Interviewer: The target is a DUF3081 domain-containing protein from Gammaproteobacteria.

Target sequence: MTHHWATRDALLLFDVIVSTGQYSEGARELSGIRAWHDYDGYTCWLSFKDLTLTITFHGGLLIECDHKQTRDEFDQQGRHLLATRKARR

Starting binder sequence: MDELEEIIKKLEEAFEEIEDDYSDEVEEELEFMLIFFRIAIQYKQTGNKSKYKNVKEKLKKLAKKLREIAKKHKLGPDLRVFVELLKKLIKQ

A model of the two together, with the target as the first chain:
Amino acid sequence: MTHHWATRDALLLFDVIVSTGQYSEGARELSGIRAWHDYDGYTCWLSFKDLTLTITFHGGLLIECDHKQTRDEFDQQGRHLLATRKARR
Amino acid sequence: MDELEEIIKKLEEAFEEIEDDYSDEVEEELEFMLIFFRIAIQYKQTGNKSKYKNVKEKLKKLAKKLREIAKKHKLGPDLRVFVELLKKLIKQ
């Protein structure tokens, strides 16, 4: 079942990856999810395989993905990372 | 870090006098503020003064918006917890 991403949850996932992920080629990466932002953070991106999730300040959230399987994998991984974030506090 | 601390202090003062329900309207703004704070700290630590200045100005504008929202809506203790998170972030 496809998980619905509220903008808040996507931003929390973004924060987990940029704060704990490994830096590589202009992005931070954790568990296969890459996160980066423009120069001042107005636009933030998450990517996972062919999936791209775009978050714009006051502009909402857009998910682009060609394959349902990739979306399901991203949803599962993202939920896991968010659950682990709360446990680490 | 004087300027980031001043932003946090102004938020703390605005939220301290409010007892109220948490509003969904502010949740997105709080998460973006956390993102902008992390970015500002990174640019300051790496010596990128022009990008630090740009993000800091975005932080000032967002903090002003949050203070205005707090005046319109009675916001509860969860905003005070968020201020403490920002204080910890600056100290790292």

Designer: All structures and binding effects here are computed estimates, untested by experiment.

Interviewer: The first trial is F32W, in the binder's second helix. Which way does it shift predicted affinity?

Designer: Upward; affinity likely rises. The starting design has no reliable placement on the target, whereas with W32 the binder settles into position, the tryptophan lying against target L11, C44, I55, T56 and F57. Its larger ring system probably fills this mostly nonpolar patch better than phenylalanine does. This design becomes the baseline.

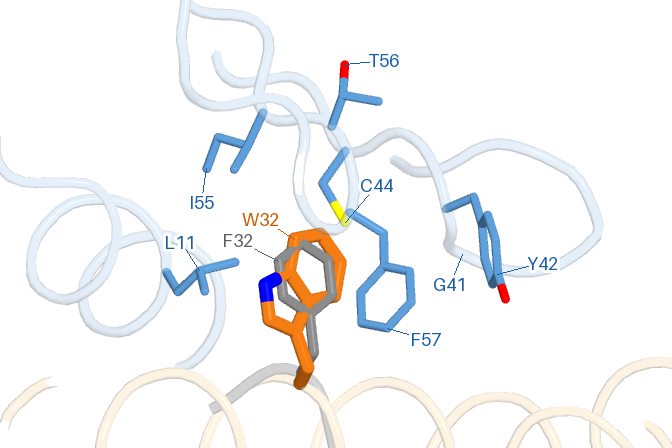
F32W with target L11, C44, I55, T56 and F57, showing the old side chain in gray, the new one in orange and target residues in blue. Only one of the repeated predictions is pictured each time, with dashes for its possible hydrogen bonds; some don't hold up in repeat predictions, and the text doesn't count them.

Interviewer: Would I35V, I39P and V81L together be expected to raise or lower binding relative to that baseline?

Designer: Lower it, most likely, and the binder's position becomes uncertain. In the baseline's second helix, I35 rests on target L11, F14 and C44, and I39 on target H37. Binder V81, in the fourth helix, has no consistent contact. Valine shortens the reach at 35, and proline tends to disrupt a helix, but their effects can't be separated. The baseline stays.

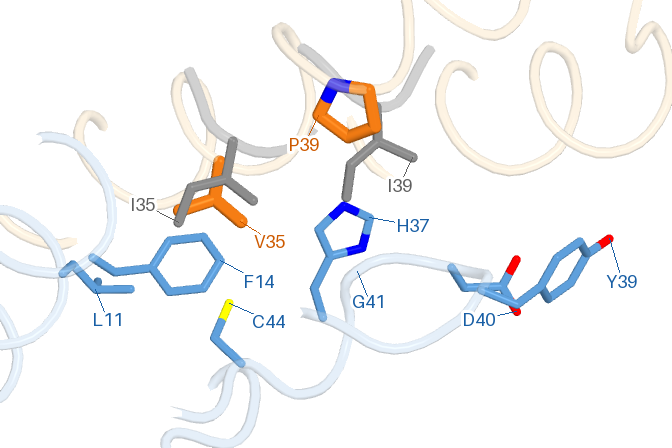
I35V and I39P with target L11, F14, H37 and C44.

Interviewer: Should the combination of E29V, Y43N and F82Y be considered a downgrade?

Designer: Yes, a predicted downgrade, with no dependable binding arrangement. In the baseline, binder E29 hydrogen-bonds to target H58, while binder Y43 leans on target Y39 and hydrogen-bonds to its backbone. Valine can't make the former bond and asparagine lacks a ring, so either could matter. Binder F82 has no lasting target contact. None is kept.

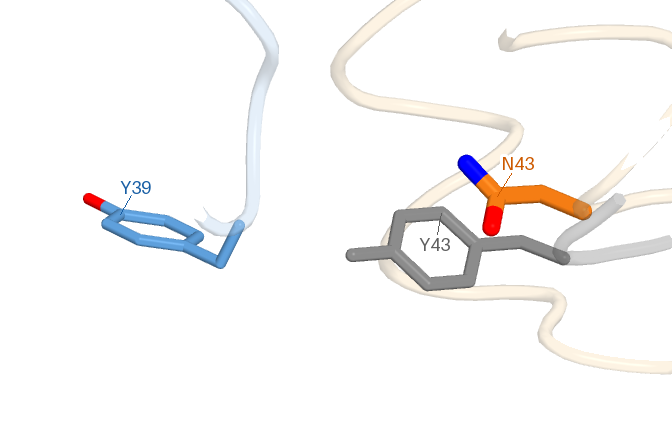
Y43N with target Y39.

Interviewer: How does E16N, in the first helix, affect the predicted thermodynamic favorability of binding?

Designer: It goes up in the model. Neither side chain holds a steady contact with the target. Elsewhere, binder L62 leaves target F57 and binder R38 comes near the similarly charged target R85, so the contacts don't explain the gain. E16N joins the baseline.

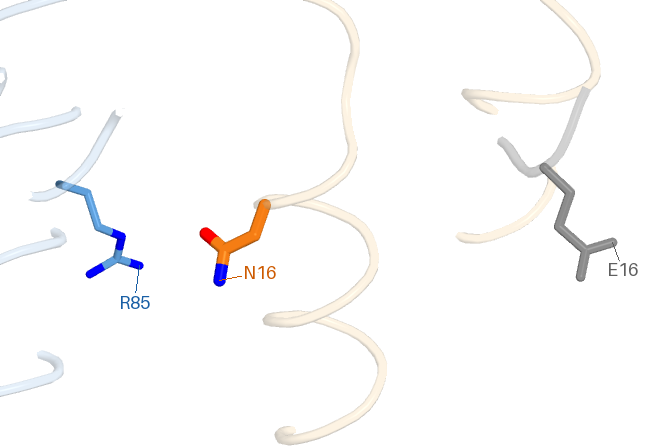
E16N with target R85, the old binder overlaid on the new pose.

Interviewer: What is the expected outcome of E28S, W32M and V55L?

Designer: Binding is likely much impaired, and the model can no longer place the binder with confidence. The baseline has E28 against target T7, W32 in its nonpolar patch, and third-helix V55 against target D40. I suspect the trade of a broad, rigid ring for flexible methionine, though this trial doesn't isolate it. The mutations are dropped.

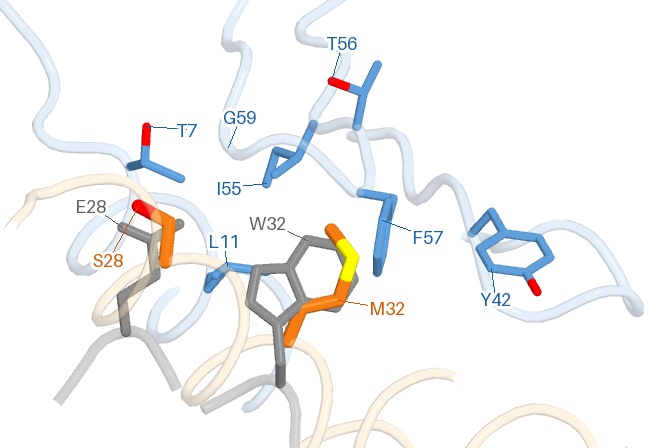
W32M and E28S with target T7, L11, I55, T56 and F57.

Interviewer: In which direction does V55H alone move predicted affinity?

Designer: Downward; affinity likely drops. Like valine, the histidine touches target D40, and it adds a hydrogen bond to that residue's backbone. Meanwhile, binder K58 exchanges its salt bridge with D40 for a backbone hydrogen bond. The new bonds may not compensate for the lost charge pairing. V55 stays.

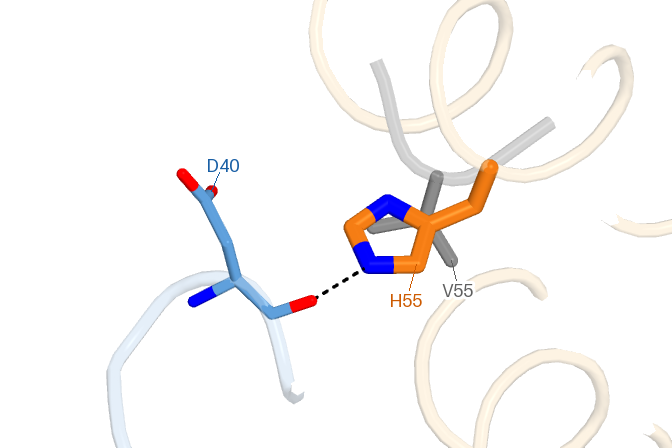
V55H with target D40.

Interviewer: Would Q45K, in the second helix, be expected to raise or lower binding?

Designer: Lower it, most likely. Neither glutamine nor lysine engages the target consistently. The only contact change is that binder R38 is no longer near target R85, which should ease repulsion, so the reason for the decline is unclear. The baseline keeps Q45.

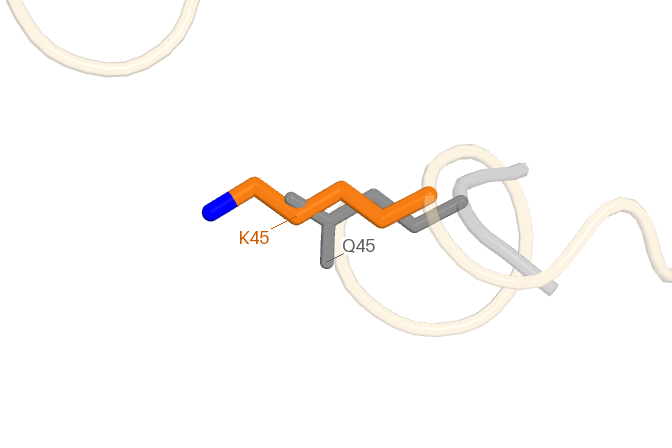
Q45K, with no target residue close enough to be drawn.

Interviewer: Is the variant with E28G, R38K and Y43A a downgrade?

Designer: Yes, a large predicted downgrade, without a trustworthy pose. All three lie in the second helix, where the baseline's E28 touches target T7, R38 forms a salt bridge with target D15, and Y43 holds target Y39. Lysine preserves the charge, but glycine can loosen a helix and alanine removes the ring. The damage may be shared, and all are discarded.

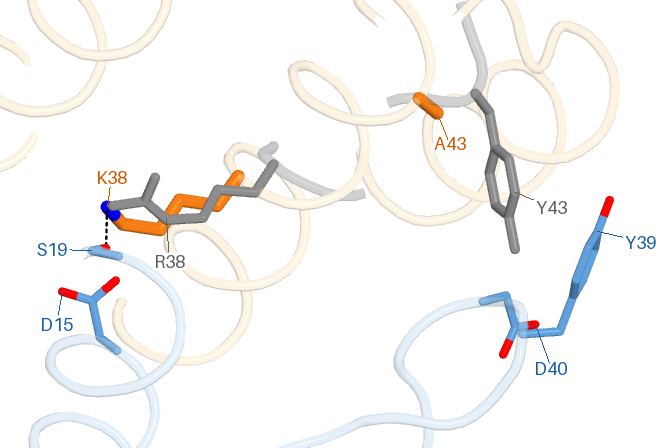
R38K and Y43A with target D15, S19, Y39 and D40.

Interviewer: What do E31L, I39V and Y43H do to the computed favorability of binding?

Designer: It goes up sharply, by prediction. Binder E31 lies on target L11 and L12; leucine keeps those contacts and reaches target D15 too. Putting a nonpolar side chain against leucines, and removing an acid near an aspartate, both plausibly help. Binder V39 touches target D40 where isoleucine touched H37, and binder H43 keeps a ring against target Y39, though without the backbone hydrogen bond.

Elsewhere, binder E12, F15 and D24 gain contacts with target S19, L12 and R8, respectively, while binder R38 loses its salt bridge with D15 and binder E29 its bond to target H58. The mutations share the credit and enter the baseline together.

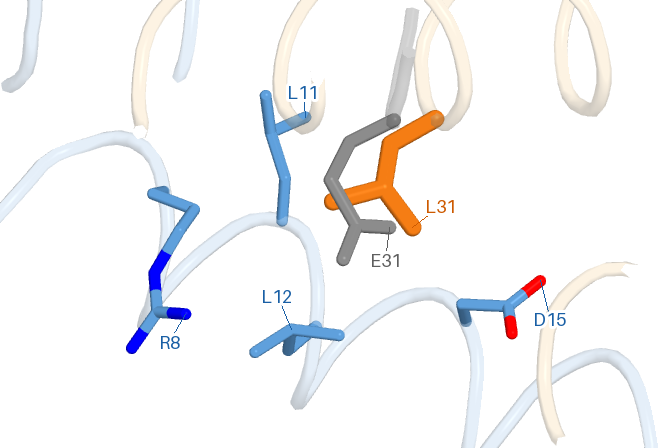
E31L with target R8, L11, L12 and D15.

Interviewer: How is Q42S expected to compare with that baseline?

Designer: Binding is likely far weaker. Binder Q42, in the second helix, only grazes target H37 and Y39, and serine makes no steady contact. Hydrogen bonds from binder N48 to target Y39 and from binder K58 to target Y42 also vanish. The longer side chain may help seat the binder against this target loop, so Q42 stays.

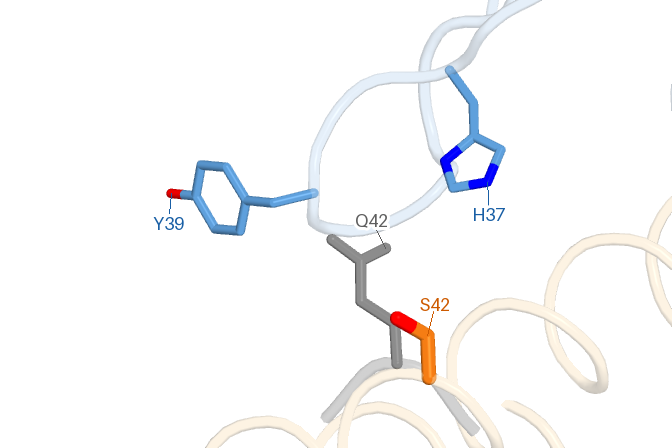
Q42S with target H37 and Y39.

Interviewer: Which way do E17Y and E27K shift modeled affinity?

Designer: Downward; affinity likely drops a long way. Binder E27 forms a salt bridge with target R8, and lysine puts a positive charge beside that arginine instead. Neighboring binder E28 loses its hold on R8 as well. In the first helix, Y17 just brushes target R89, where glutamate had no stable contact. Repulsion at 27 is a plausible cause, though not isolated. Neither mutation is kept.

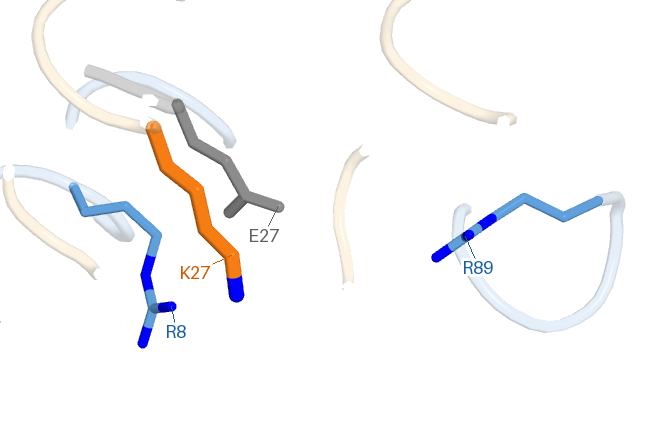
E27K with target R8 and R89.

Interviewer: Is K51Y, in the third helix, predicted to raise or lower binding?

Designer: Lower it greatly, most likely. Binder K51 lies along target Y39 and forms a salt bridge with target D40, while tyrosine maintains neither contact. Binder E28 also lets go of target R8, and new contacts at target D15 and H37 apparently don't compensate. The loop seems to suit a flexible, positive side chain here. K51 remains.

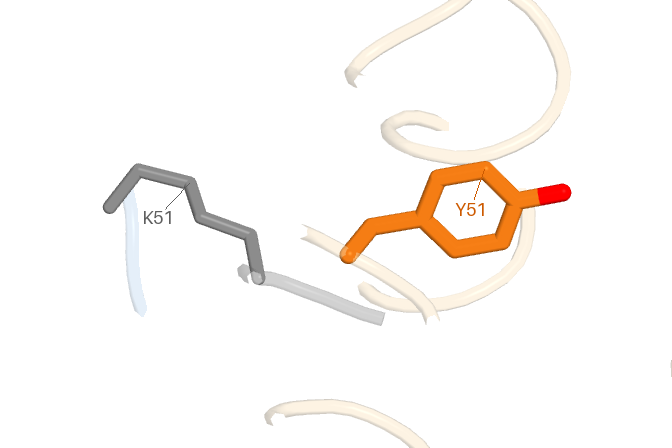
K51Y, the old binder overlaid on the new pose, with no target residue close enough to be drawn.

Interviewer: Should I18A, in the first helix, count as a downgrade?

Designer: Yes, a severe one in the predictions. Neither residue has a persistent target contact, yet binder E12 comes away from target S19 and binder F15 from target L12. Isoleucine may brace the binder's own helices so that these neighbors are well positioned. It stays in the baseline.

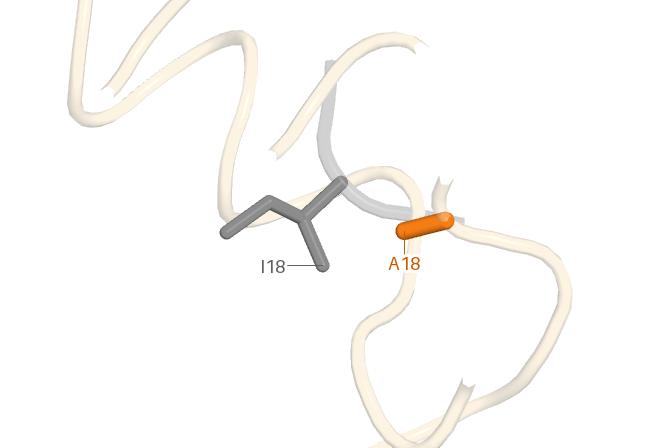
I18A, the old binder overlaid on the new pose, with no target residue close enough to be drawn.

Interviewer: How is the predicted favorability of binding affected by W32V?

Designer: It goes down steeply in the model. In this baseline, W32 spans target L11, Y42, C44, I55, T56 and F57; valine reaches only F57. Binder E19 gains salt bridges with target R8 and R85, evidently not enough to make up the loss. Alongside the phenylalanine and methionine variants, this suggests the patch needs tryptophan's breadth as well as nonpolar character. W32 is retained.

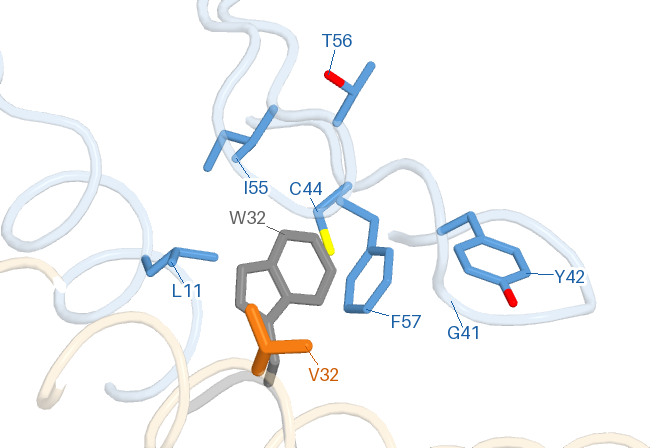
W32V with target L11, Y42, C44, I55, T56 and F57.

Interviewer: What outcome is expected from E27V with K58I?

Designer: Binding is likely improved. Binder V27 gives up the salt bridge with target R8 but still rests against it. In the third helix, I58 stays on target Y42 without lysine's hydrogen bond, a reasonable setting for a nonpolar side chain. Binder E19 now pairs with target R8 and R85, perhaps replacing the lost charge interaction, and binder N16 gains a backbone hydrogen bond with target K86.

So an acid at 27 seems dispensable, and any harm from lysine there may come from its positive charge. I can't divide the credit between these mutations, and both join the baseline.

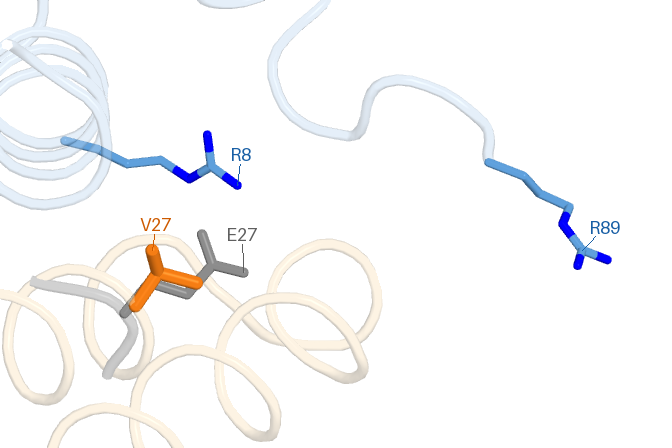
E27V with target R8 and R89.

Interviewer: In which direction does M33G, in the second helix, move computed affinity?

Designer: Upward; affinity likely rises. Neither residue contacts the target steadily, and the only gain is binder R38 settling against target S19. Glycine usually destabilizes a helix, so the contacts offer little explanation, although removing bulk next to W32 might let the helix adjust. M33G is carried forward.

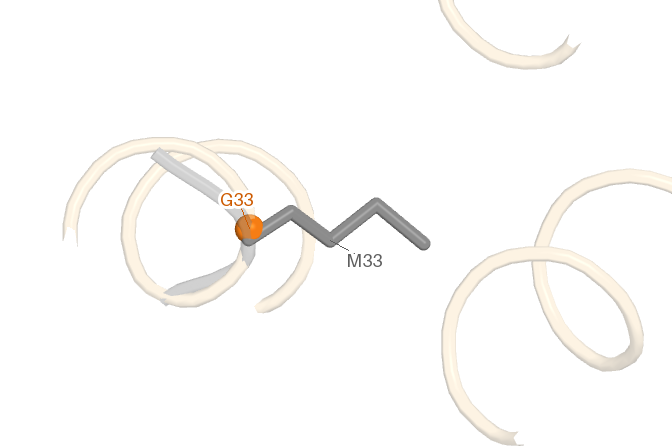
M33G, with no target residue close enough to be drawn.

Interviewer: Would Q42E be expected to raise or lower binding?

Designer: Neither; it would likely leave binding about unchanged. Glutamate turns a faint contact with target H37 into a hydrogen bond, while binder V39 loses touch with target D40. These may offset each other. Since glutamate matches glutamine's length and serine doesn't, reach may matter more than charge here. The baseline keeps Q42.

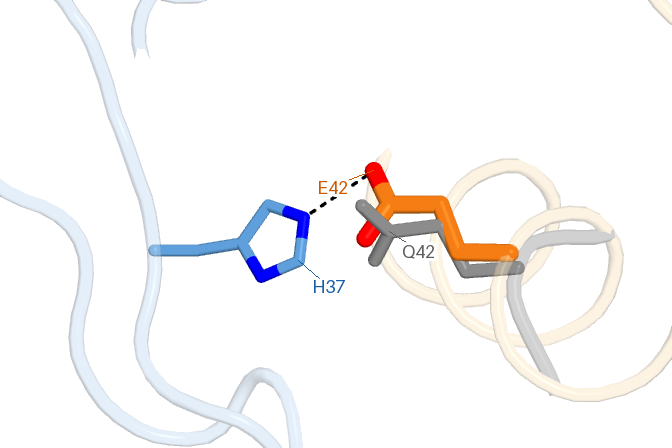
Q42E with target H37.

Interviewer: Are L34I, R67E and Q92H together a downgrade?

Designer: No, essentially a lateral move in predicted binding. At binder position 34, both side chains merely skim target D15. Position 67, in the third helix, and position 92, at the chain's end, have no regular target contact before or after. Contacts appear elsewhere, including a hydrogen bond from binder N16 to target R85, without a clear benefit. The baseline stands.

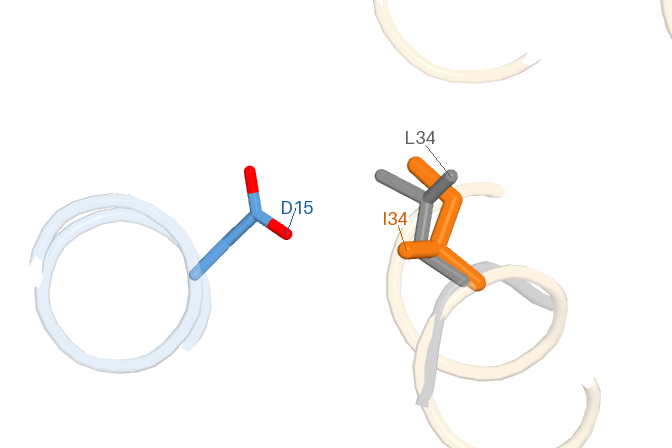
L34I with target D15.

Interviewer: Which design comes out best overall?

Designer: The one carrying E16N, E27V, E31L, F32W, M33G, I39V, Y43H and K58I. It has a confidently modeled interface and is predicted to bind far better than the start.

Final binder sequence: MDELEEIIKKLEEAFNEIEDDYSDEVVEELLWGLIFFRVAIQHKQTGNKSKYKNVKEILKKLAKKLREIAKKHKLGPDLRVFVELLKKLIKQ

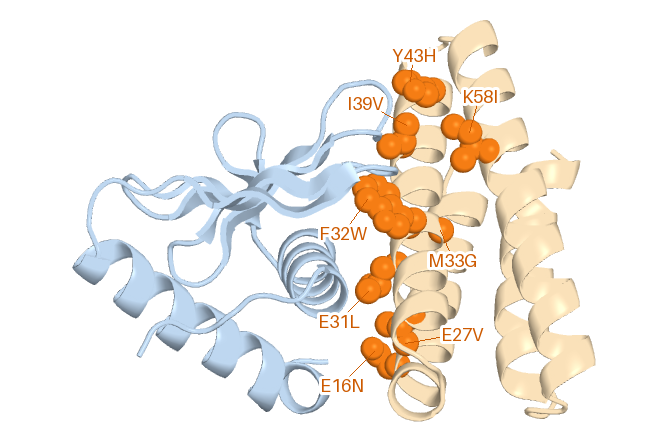
The whole final complex, with the target in pale blue, the binder in pale orange and side chains that differ from the start as orange spheres.

Interviewer: What does this target want from a binder?

Designer: The predictions favor a nonpolar face on the binder's second helix, centered on tryptophan at 32 against target L11, C44, T56 and F57. Around it, binder L31 covers target L11 and L12, I35 meets target F14 and C44, and F36 lies on target G41, Y42 and F57. The evidence is strongest for W32, which is tested alone.

At the target's Y39 to Y42 loop, they favor lysine at binder position 51 to pair with D40, a ring such as histidine at 43 against Y39, and glutamine or glutamate at 42. Binder N48 hydrogen-bonds to Y39, while nonpolar V39 and I58 rest on D40 and Y42. The target's basic R8, R85 and K86 are met by the binder's acidic E19, D20 and D24, with neutral valine accepted at 27.

The predictions argue against shrinking binder W32, I18 or Q42, replacing K51 with tyrosine, or introducing H55 or K45. Less certainly, since these come in combinations, they disfavor positive charge beside target R8 and proline within the binding helix. They also favor N16 and G33 for reasons the contacts leave unclear, so positions with little or no target contact deserve attention too.